The binder covers a surface of spermine/spermidine N-acetyltransferase from Psychromonas that is built around an exposed strand, flanked by a loop carrying an acidic side chain and by helices bearing aromatic ones. The binder is a miniprotein of 66 residues, and its first strand pairs with that target strand through backbone hydrogen bonds.

Target sequence: MRTMPDNIKICKKNQLDLLRAISIETYRDTFSNSNSETLMTHYFQDALNKEKLQAELNHPNSTFYFIYVAKKVAGFLKVNVMSAQTDIKDYHALEIERFYIRKSFLRKGLGKQLMNFTCDLARQENKEFIWLGVWENNIPALHFYKKMGFYKIGTHPFNMAGDIQTDLLLQKDL

Starting binder sequence: MERHVFRVTKADAEELARRLGQRGPSFVIPLRDGRRIIVIVSDDPHTLTAEQVMEEIERLIREAEA

Backbone model:
Amino acid sequence: MRTMPDNIKICKKNQLDLLRAISIETYRDTFSNSNSETLMTHYFQDALNKEKLQAELNHPNSTFYFIYVAKKVAGFLKVNVMSAQTDIKDYHALEIERFYIRKSFLRKGLGKQLMNFTCDLARQENKEFIWLGVWENNIPALHFYKKMGFYKIGTHPFNMAGDIQTDLLLQKDL
Amino acid sequence: MERHVFRVTKADAEELARRLGQRGPSFVIPLRDGRRIIVIVSDDPHTLTAEQVMEEIERLIREAEA
Repeated sequence: MRTMPDNIKICKKNQLDLLRAISIETYRDTFSNSNSETLMTHYFQDALNKEKLQAELNHPNSTFYFIYVAKKVAGFLKVNVMSAQTDIKDYHALEIERFYIRKSFLRKGLGKQLMNFTCDLARQENKEFIWLGVWENNIPALHFYKKMGFYKIGTHPFNMAGDIQTDLLLQKDL
Repeated sequence: MERHVFRVTKADAEELARRLGQRGPSFVIPLRDGRRIIVIVSDDPHTLTAEQVMEEIERLIREAEA
């Protein structure tokens, strides 16, 4: 990356508490209508505990970024390459694992800005495409990714609280 | 063509590989219509059981052969 937008910065290792808080917020915004508070709390303890997030921050092929409005964190991004990718390990790809703009910061073009930054990262690293998974019932995200040029390449079923749910696998060519 | 990815525990991946005649623990099954089934080992808390995955794989195979 030759330049970084002034309002997008790498999440540093000493920002773990902030990263966990926004990760929990993301999960609640996506799944709260389908999960009880008890089940979501177990997920936060199991998958979003500080030890796991610290390991993710330390992984050489995973990177977190924050996007800011003034001094406030407005959203975050987790990208994975190479062996850090969660489903597909294609070294020609960059995976967006987490991509979130906080509700109070929507409709300010931040999602497009963060996506453009992600595409620039991928091109700088000579990646041929970006891929991601998105819950099939997350309609706003699906509309956003379609506008950004993503198309469906498959599915990833998963278990949520005893029910089978489906992520759609989407790809954008660079 | 589309791919259908299943994350499972190592034990379940080995069970699936055995039942499906695959070299495990992670494997790929090409379908007759060009789609692919991909089974991978994961410690994700949202993994499916071997039986849940088997049901979906059998459905996908029937769809590809219809």

All structures and binding effects here are computed predictions, not measurements. Each step makes one swap in the template, meaning the best design so far, and is judged against it.

## Step 1: His46 to Leu

What's the binding verdict on His46 to Leu?

Prediction: Unfavorable, with weaker binding. His46, in a binder loop, rests against target Tyr43, Phe158 and Met160. Leu keeps the backbone pairing with target Asn159, but loses the Met160 contact and histidine's additional hydrogen bond to the Asn159 backbone. Hydrophobic packing alone may be too little here.

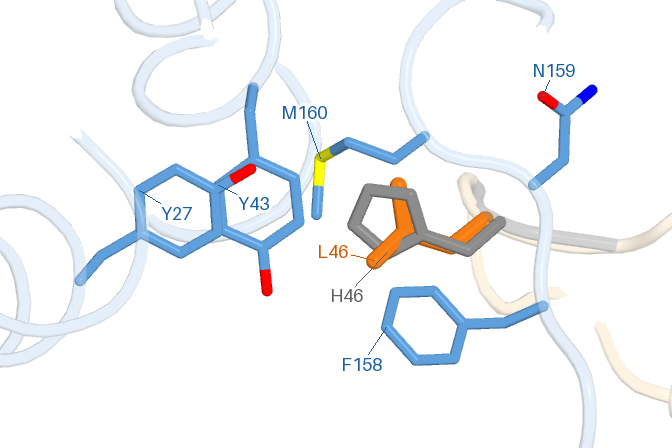
His46 to Leu, with the old side chain gray, the new one orange, and target Tyr27, Tyr43, Phe158, Asn159 and Met160 blue. Here and below, any dashes link polar atoms that lie close in one sampled model; the discussion ignores those that don't recur across predictions.

## Step 2: Phe6 to Met

Does Phe6 to Met weaken or strengthen binding to the target?

Prediction: It weakens binding greatly. Phe6, in the binder's first strand, lies against target Pro157, and the Met variant has no reliable placement on the target. A flat aromatic ring stacks well on proline, which a flexible methionine probably cannot match.

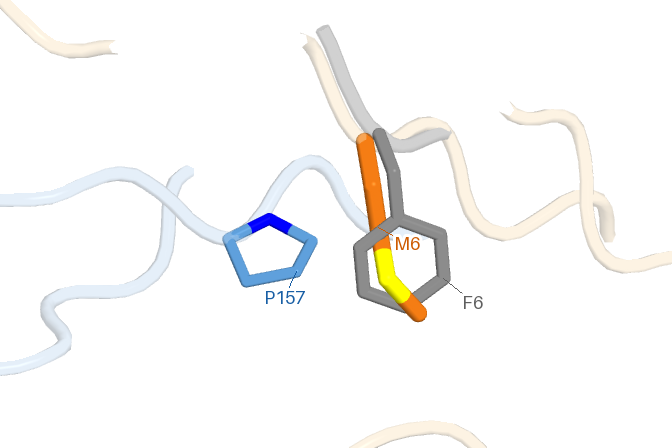
Phe6 to Met, beside target Pro157.

## Step 3: Glu2 to Trp

After Glu2 to Trp, does the binder hold the target more or less avidly?

Prediction: More avidly, it seems. Glu2, just ahead of the binder's first strand, forms a salt bridge with target Lys152 and touches Ile153 and Gly154. Trp gives up the bridge and lies along the target from Lys152 to Thr155. Its broad ring appears to repay that loss, even as contacts lapse between binder Arg7 and target Thr86 (packing only) and between binder Gln52 and target Ile164. Trp2 joins the template.

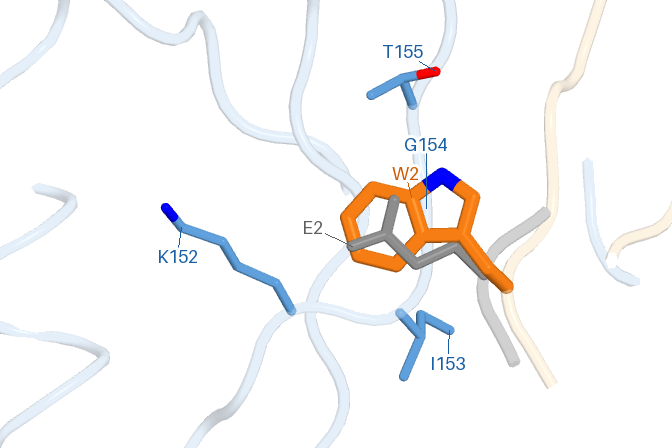
Glu2 to Trp, with target Lys152, Ile153, Gly154 and Thr155.

## Step 4: Val5 to His

Is Val5 to His tolerated without loss of affinity?

Prediction: No, much affinity is lost. Binder Val5 pairs its backbone with target Thr155 and fits against Asp87 and Leu169. With His, no convincing complex emerges. A larger, polar ring probably suits this partly hydrophobic spot poorly.

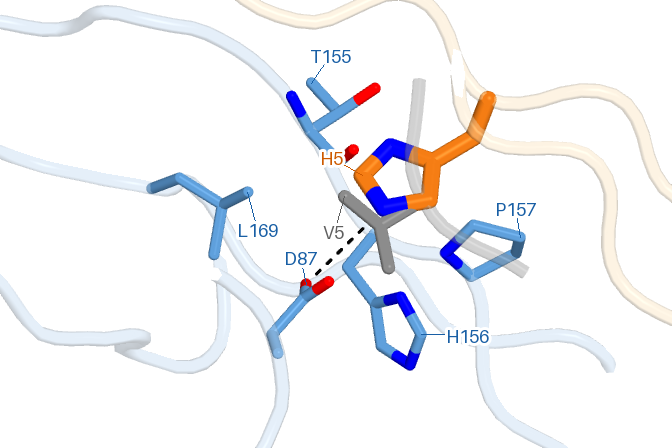
Val5 to His, with target Asp87, Thr155 and Leu169.

## Step 5: Arg3 to Val

Does the Arg3 to Val variant bind less or more avidly than the template?

Prediction: Far less avidly. Arg3, in the binder's first strand, leans on target Ile88 and makes backbone hydrogen bonds with Ile153 and Thr155. The variant cannot be placed with confidence. Val could in principle make the same backbone bonds, so the contacts leave the size of the loss unexplained.

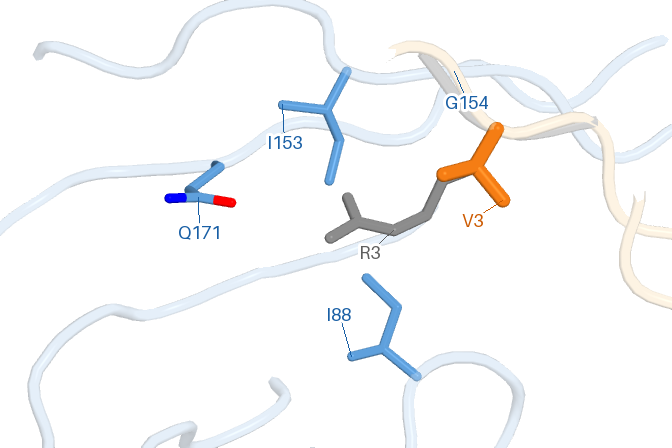
Arg3 to Val, laid onto the template's pose, with target Ile88, Ile153, Gly154 and Gln171.

## Step 6: Ile40 to Val

What's the binding verdict on Ile40 to Val?

Prediction: Favorable, with stronger binding. Ile40, in the binder's third strand, presses on target Asp87, whereas the shorter Val only grazes Thr86 and Asp87. Elsewhere, binder Pro45 gains contact with target Ala47, and binder His46 gains a hydrogen bond to target Tyr27. Less bulk beside the acidic loop may let the binder settle better. Val40 is carried forward.

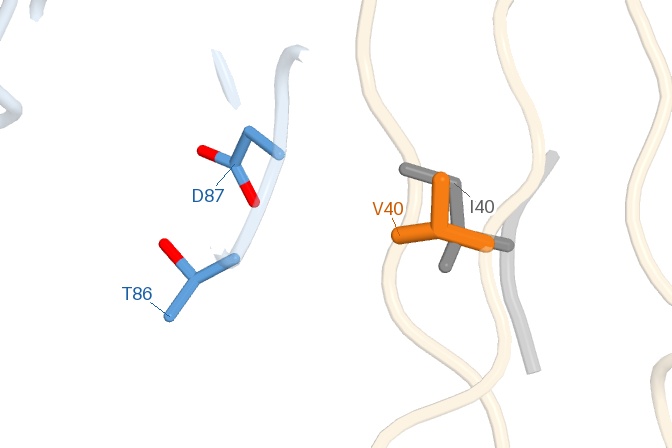
Ile40 to Val, near target Thr86 and Asp87.

## Step 7: Arg3 to Ile

Does Arg3 to Ile weaken or strengthen binding?

Prediction: It weakens binding sharply. In the template, Arg3 touches target Ile88 and pairs with the target strand, but the Ile variant finds no dependable binding position. Ile usually suits strands, and the contacts offer no clear cause.

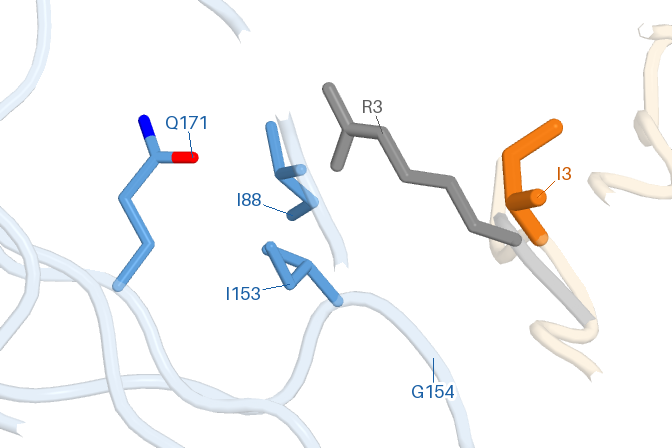
Arg3 to Ile, laid onto the template's pose, with target Ile88, Ile153, Gly154 and Gln171.

## Step 8: Val5 to Tyr

After Val5 to Tyr, does the binder hold the target more or less avidly?

Prediction: Less avidly, it seems. Tyr keeps valine's contacts and also reaches target Ile88, which binder Arg3 stops touching. The salt bridge from binder Asp43 to target Lys52 disappears, as does the hydrogen bond from binder His46 to target Tyr27. Together with the His5 result, this suggests that a ring here disturbs the wider fit.

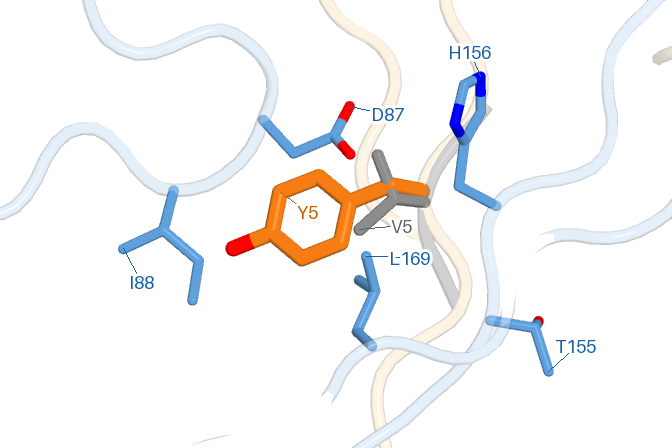
Val5 to Tyr, with target Asp87, Ile88, Thr155 and Leu169.

## Step 9: His46 to Asp

Is His46 to Asp tolerated without loss of affinity?

Prediction: No, the loss is large. Binder His46 now hydrogen-bonds to target Tyr27 while nestling against Tyr43 and Phe158. The Asp variant yields no trustworthy complex, plausibly because a short, negative side chain is a poor partner for aromatic faces.

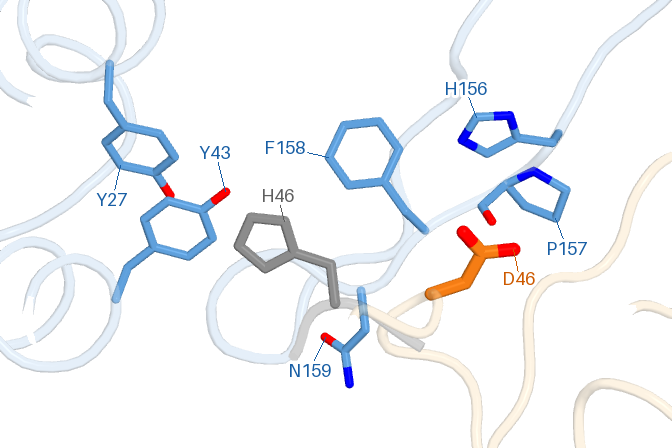
His46 to Asp, laid onto the template's pose, with target Tyr27, Tyr43, Phe158 and Asn159.

## Step 10: His46 to Val

Does the His46 to Val variant bind less or more avidly than the template?

Prediction: Far less avidly. Where histidine meets target Tyr27, Tyr43 and Phe158, Val leaves the binder's placement uncertain. Like Leu, it has no polar group, and it may also be too short to reach those rings well.

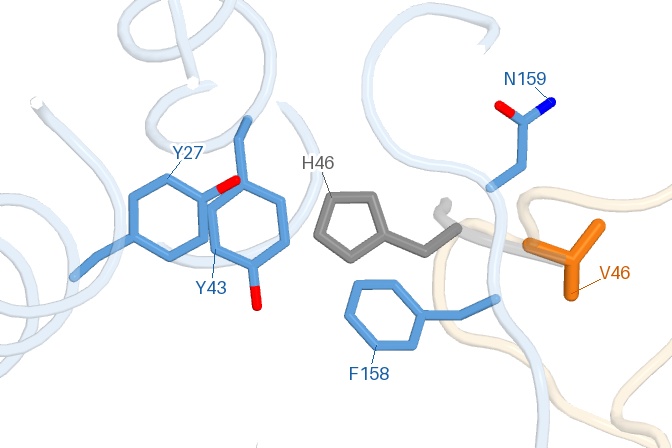
His46 to Val, laid onto the template's pose, with target Tyr27, Tyr43, Phe158 and Asn159.

## Step 11: Arg7 to Ile

What's the binding verdict on Arg7 to Ile?

Prediction: Unfavorable, with much weaker binding. Arg7, in the binder's first strand, forms a salt bridge with target Asp87, hydrogen-bonds to Thr86 and lies against His156. No reliable arrangement is found with Ile, probably because its side chain can supply neither polar interaction.

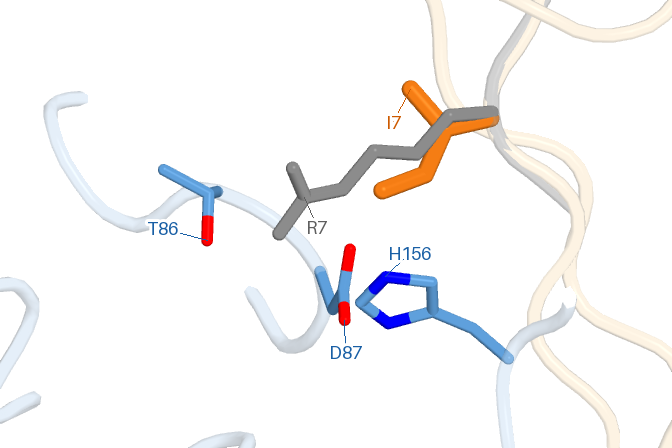
Arg7 to Ile, laid onto the template's pose, with target Thr86, Asp87 and His156.

## Step 12: His46 to Arg

Does His46 to Arg weaken or strengthen binding?

Prediction: It strengthens binding. Arg loses the hydrogen bond to target Tyr27, stays against Tyr43 and Phe158, and adds packing with Asn159 while keeping the backbone bond there. Leu touches the same residues in step 1, so the contacts alone do not explain the gain. Arginine's flat, positive tip may interact favorably with the aromatic rings. Arg46 enters the template.

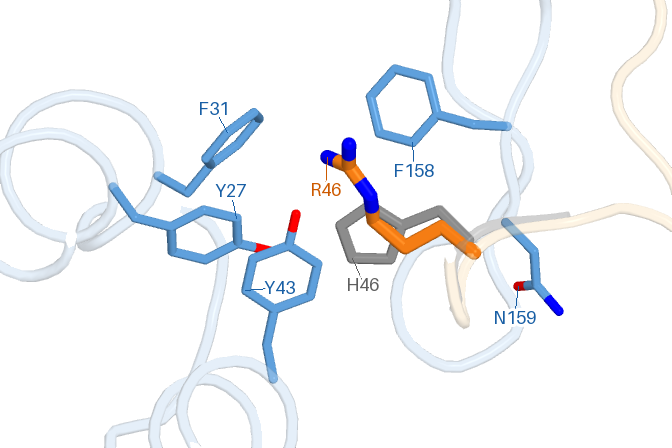
His46 to Arg, with target Tyr27, Phe31, Tyr43, Phe158 and Asn159.

## Step 13: Arg7 to His

After Arg7 to His, does the binder hold the target more or less avidly?

Prediction: Much less avidly, it seems. The variant has no well-defined place on the target. His is polar but shorter and mostly uncharged, so it probably cannot reproduce arginine's links to target Thr86 and Asp87.

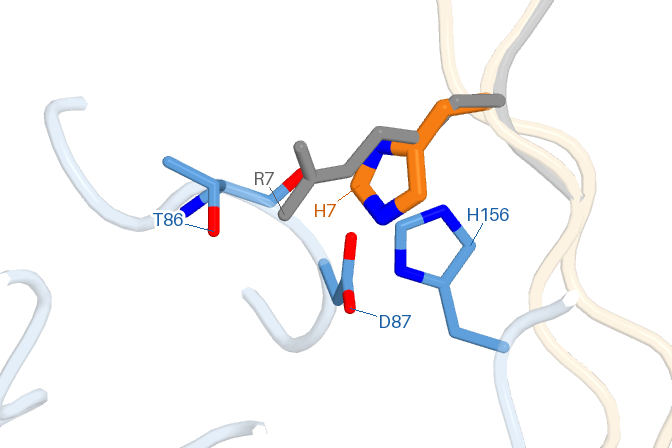
Arg7 to His, laid onto the template's pose, with target Thr86, Asp87 and His156.

## Step 14: Trp2 to Glu

Is Trp2 to Glu tolerated without loss of affinity?

Prediction: No, affinity falls steeply. Trp covers target Lys152 through Thr155, while the restored Glu touches only Gly154 and does not recover its original salt bridge. Binder Arg3 also loses its packing against target Ile153. This supports the idea that broad coverage matters at position 2.

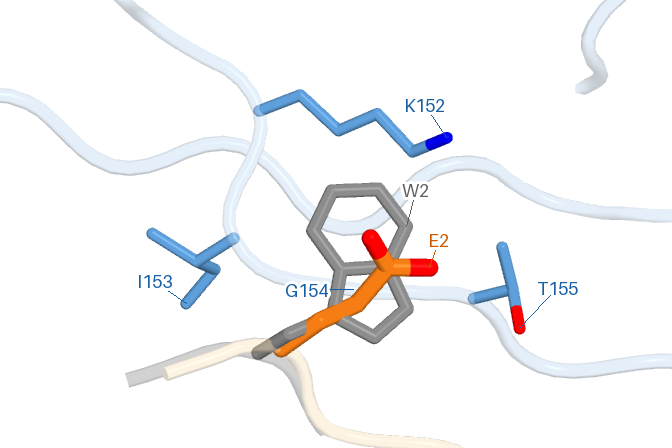
Trp2 to Glu, with target Lys152, Ile153, Gly154 and Thr155.

## Step 15: Arg3 to Ile

Does the Arg3 to Ile variant bind less or more avidly than the current template?

Prediction: About equally avidly. Ile keeps the backbone bonds to target Ile153 and Thr155, still touches Ile88 and Ile153, and adds Leu169. The same swap fares far worse in step 7, where the template differs only in having His46. Perhaps Arg46 steadies the complex enough to absorb the change. The template keeps Arg3.

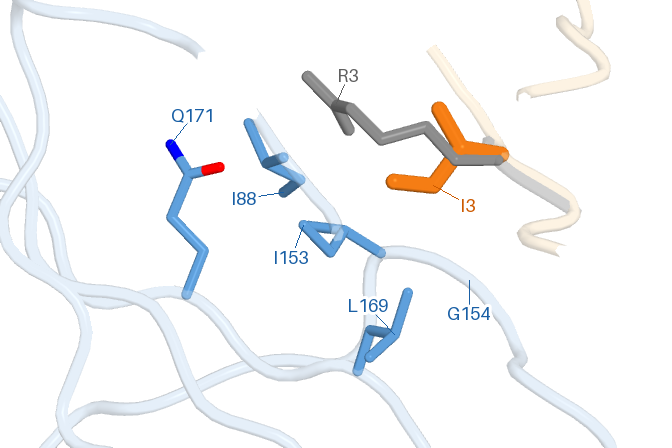
Arg3 to Ile, with target Ile88, Ile153 and Leu169.

## Step 16: Asp43 to Tyr

What's the binding verdict on Asp43 to Tyr?

Prediction: Unfavorable, with much weaker binding. Asp43, in a binder loop, holds target Lys52 through a salt bridge and a backbone hydrogen bond. The Tyr variant gives no credible complex, which may reflect the lost charge, the added bulk or both.

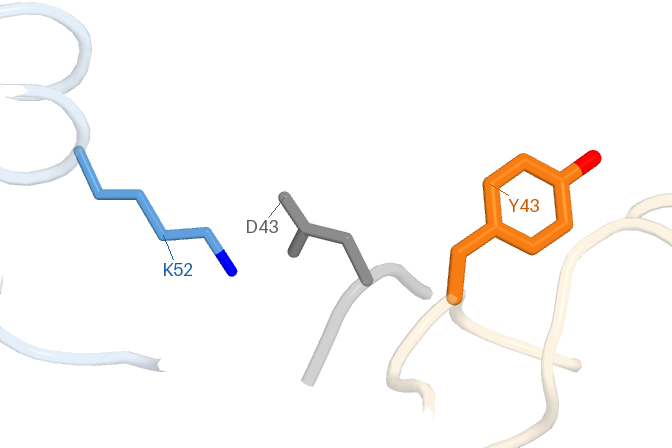
Asp43 to Tyr, laid onto the template's pose, beside target Lys52.

## The resulting design

The best design carries Glu2 to Trp, Ile40 to Val and His46 to Arg. It is predicted to bind far better than the starting design, and its interface is modelled with confidence.

Final binder sequence: MWRHVFRVTKADAEELARRLGQRGPSFVIPLRDGRRIIVVVSDDPRTLTAEQVMEEIERLIREAEA

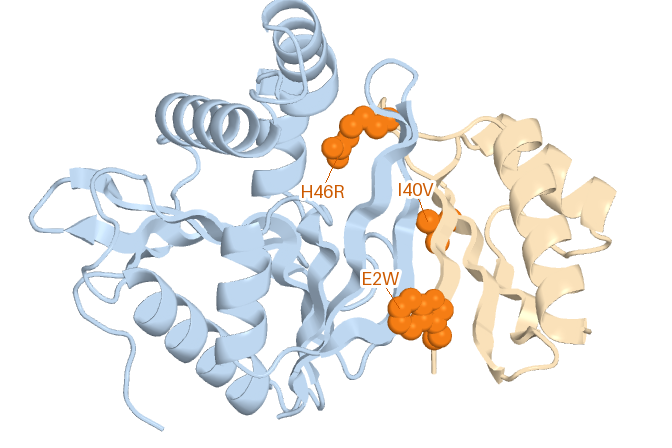
The whole final complex, with the target pale blue, the binder pale orange, and the side chains that differ from the start as orange spheres.

## What this target wants

The predictions favor a binder strand that pairs with target Ile153 and Thr155 through the backbone of positions 3 and 5. Around that pairing, they favor a broad Trp at 2, a compact Val at 5, an aromatic Phe at 6 against target Pro157, and a long, positive Arg at 7 for target Thr86 and Asp87. Arg is the safer choice at 3, where Ile is tolerated only alongside Arg46.

Further along the binder, they favor the smaller Val over Ile at 40, an acidic Asp at 43 facing target Lys52, and Arg ahead of His at 46, against target Tyr43 and Phe158.

The predictions argue against Glu at binder position 2, Val at 3, rings at 5, Met at 6, loss of the charge at 7 or 43, and aliphatic or acidic side chains at 46. Since one swap can fare differently on two templates, each preference is best checked in the design that will carry it.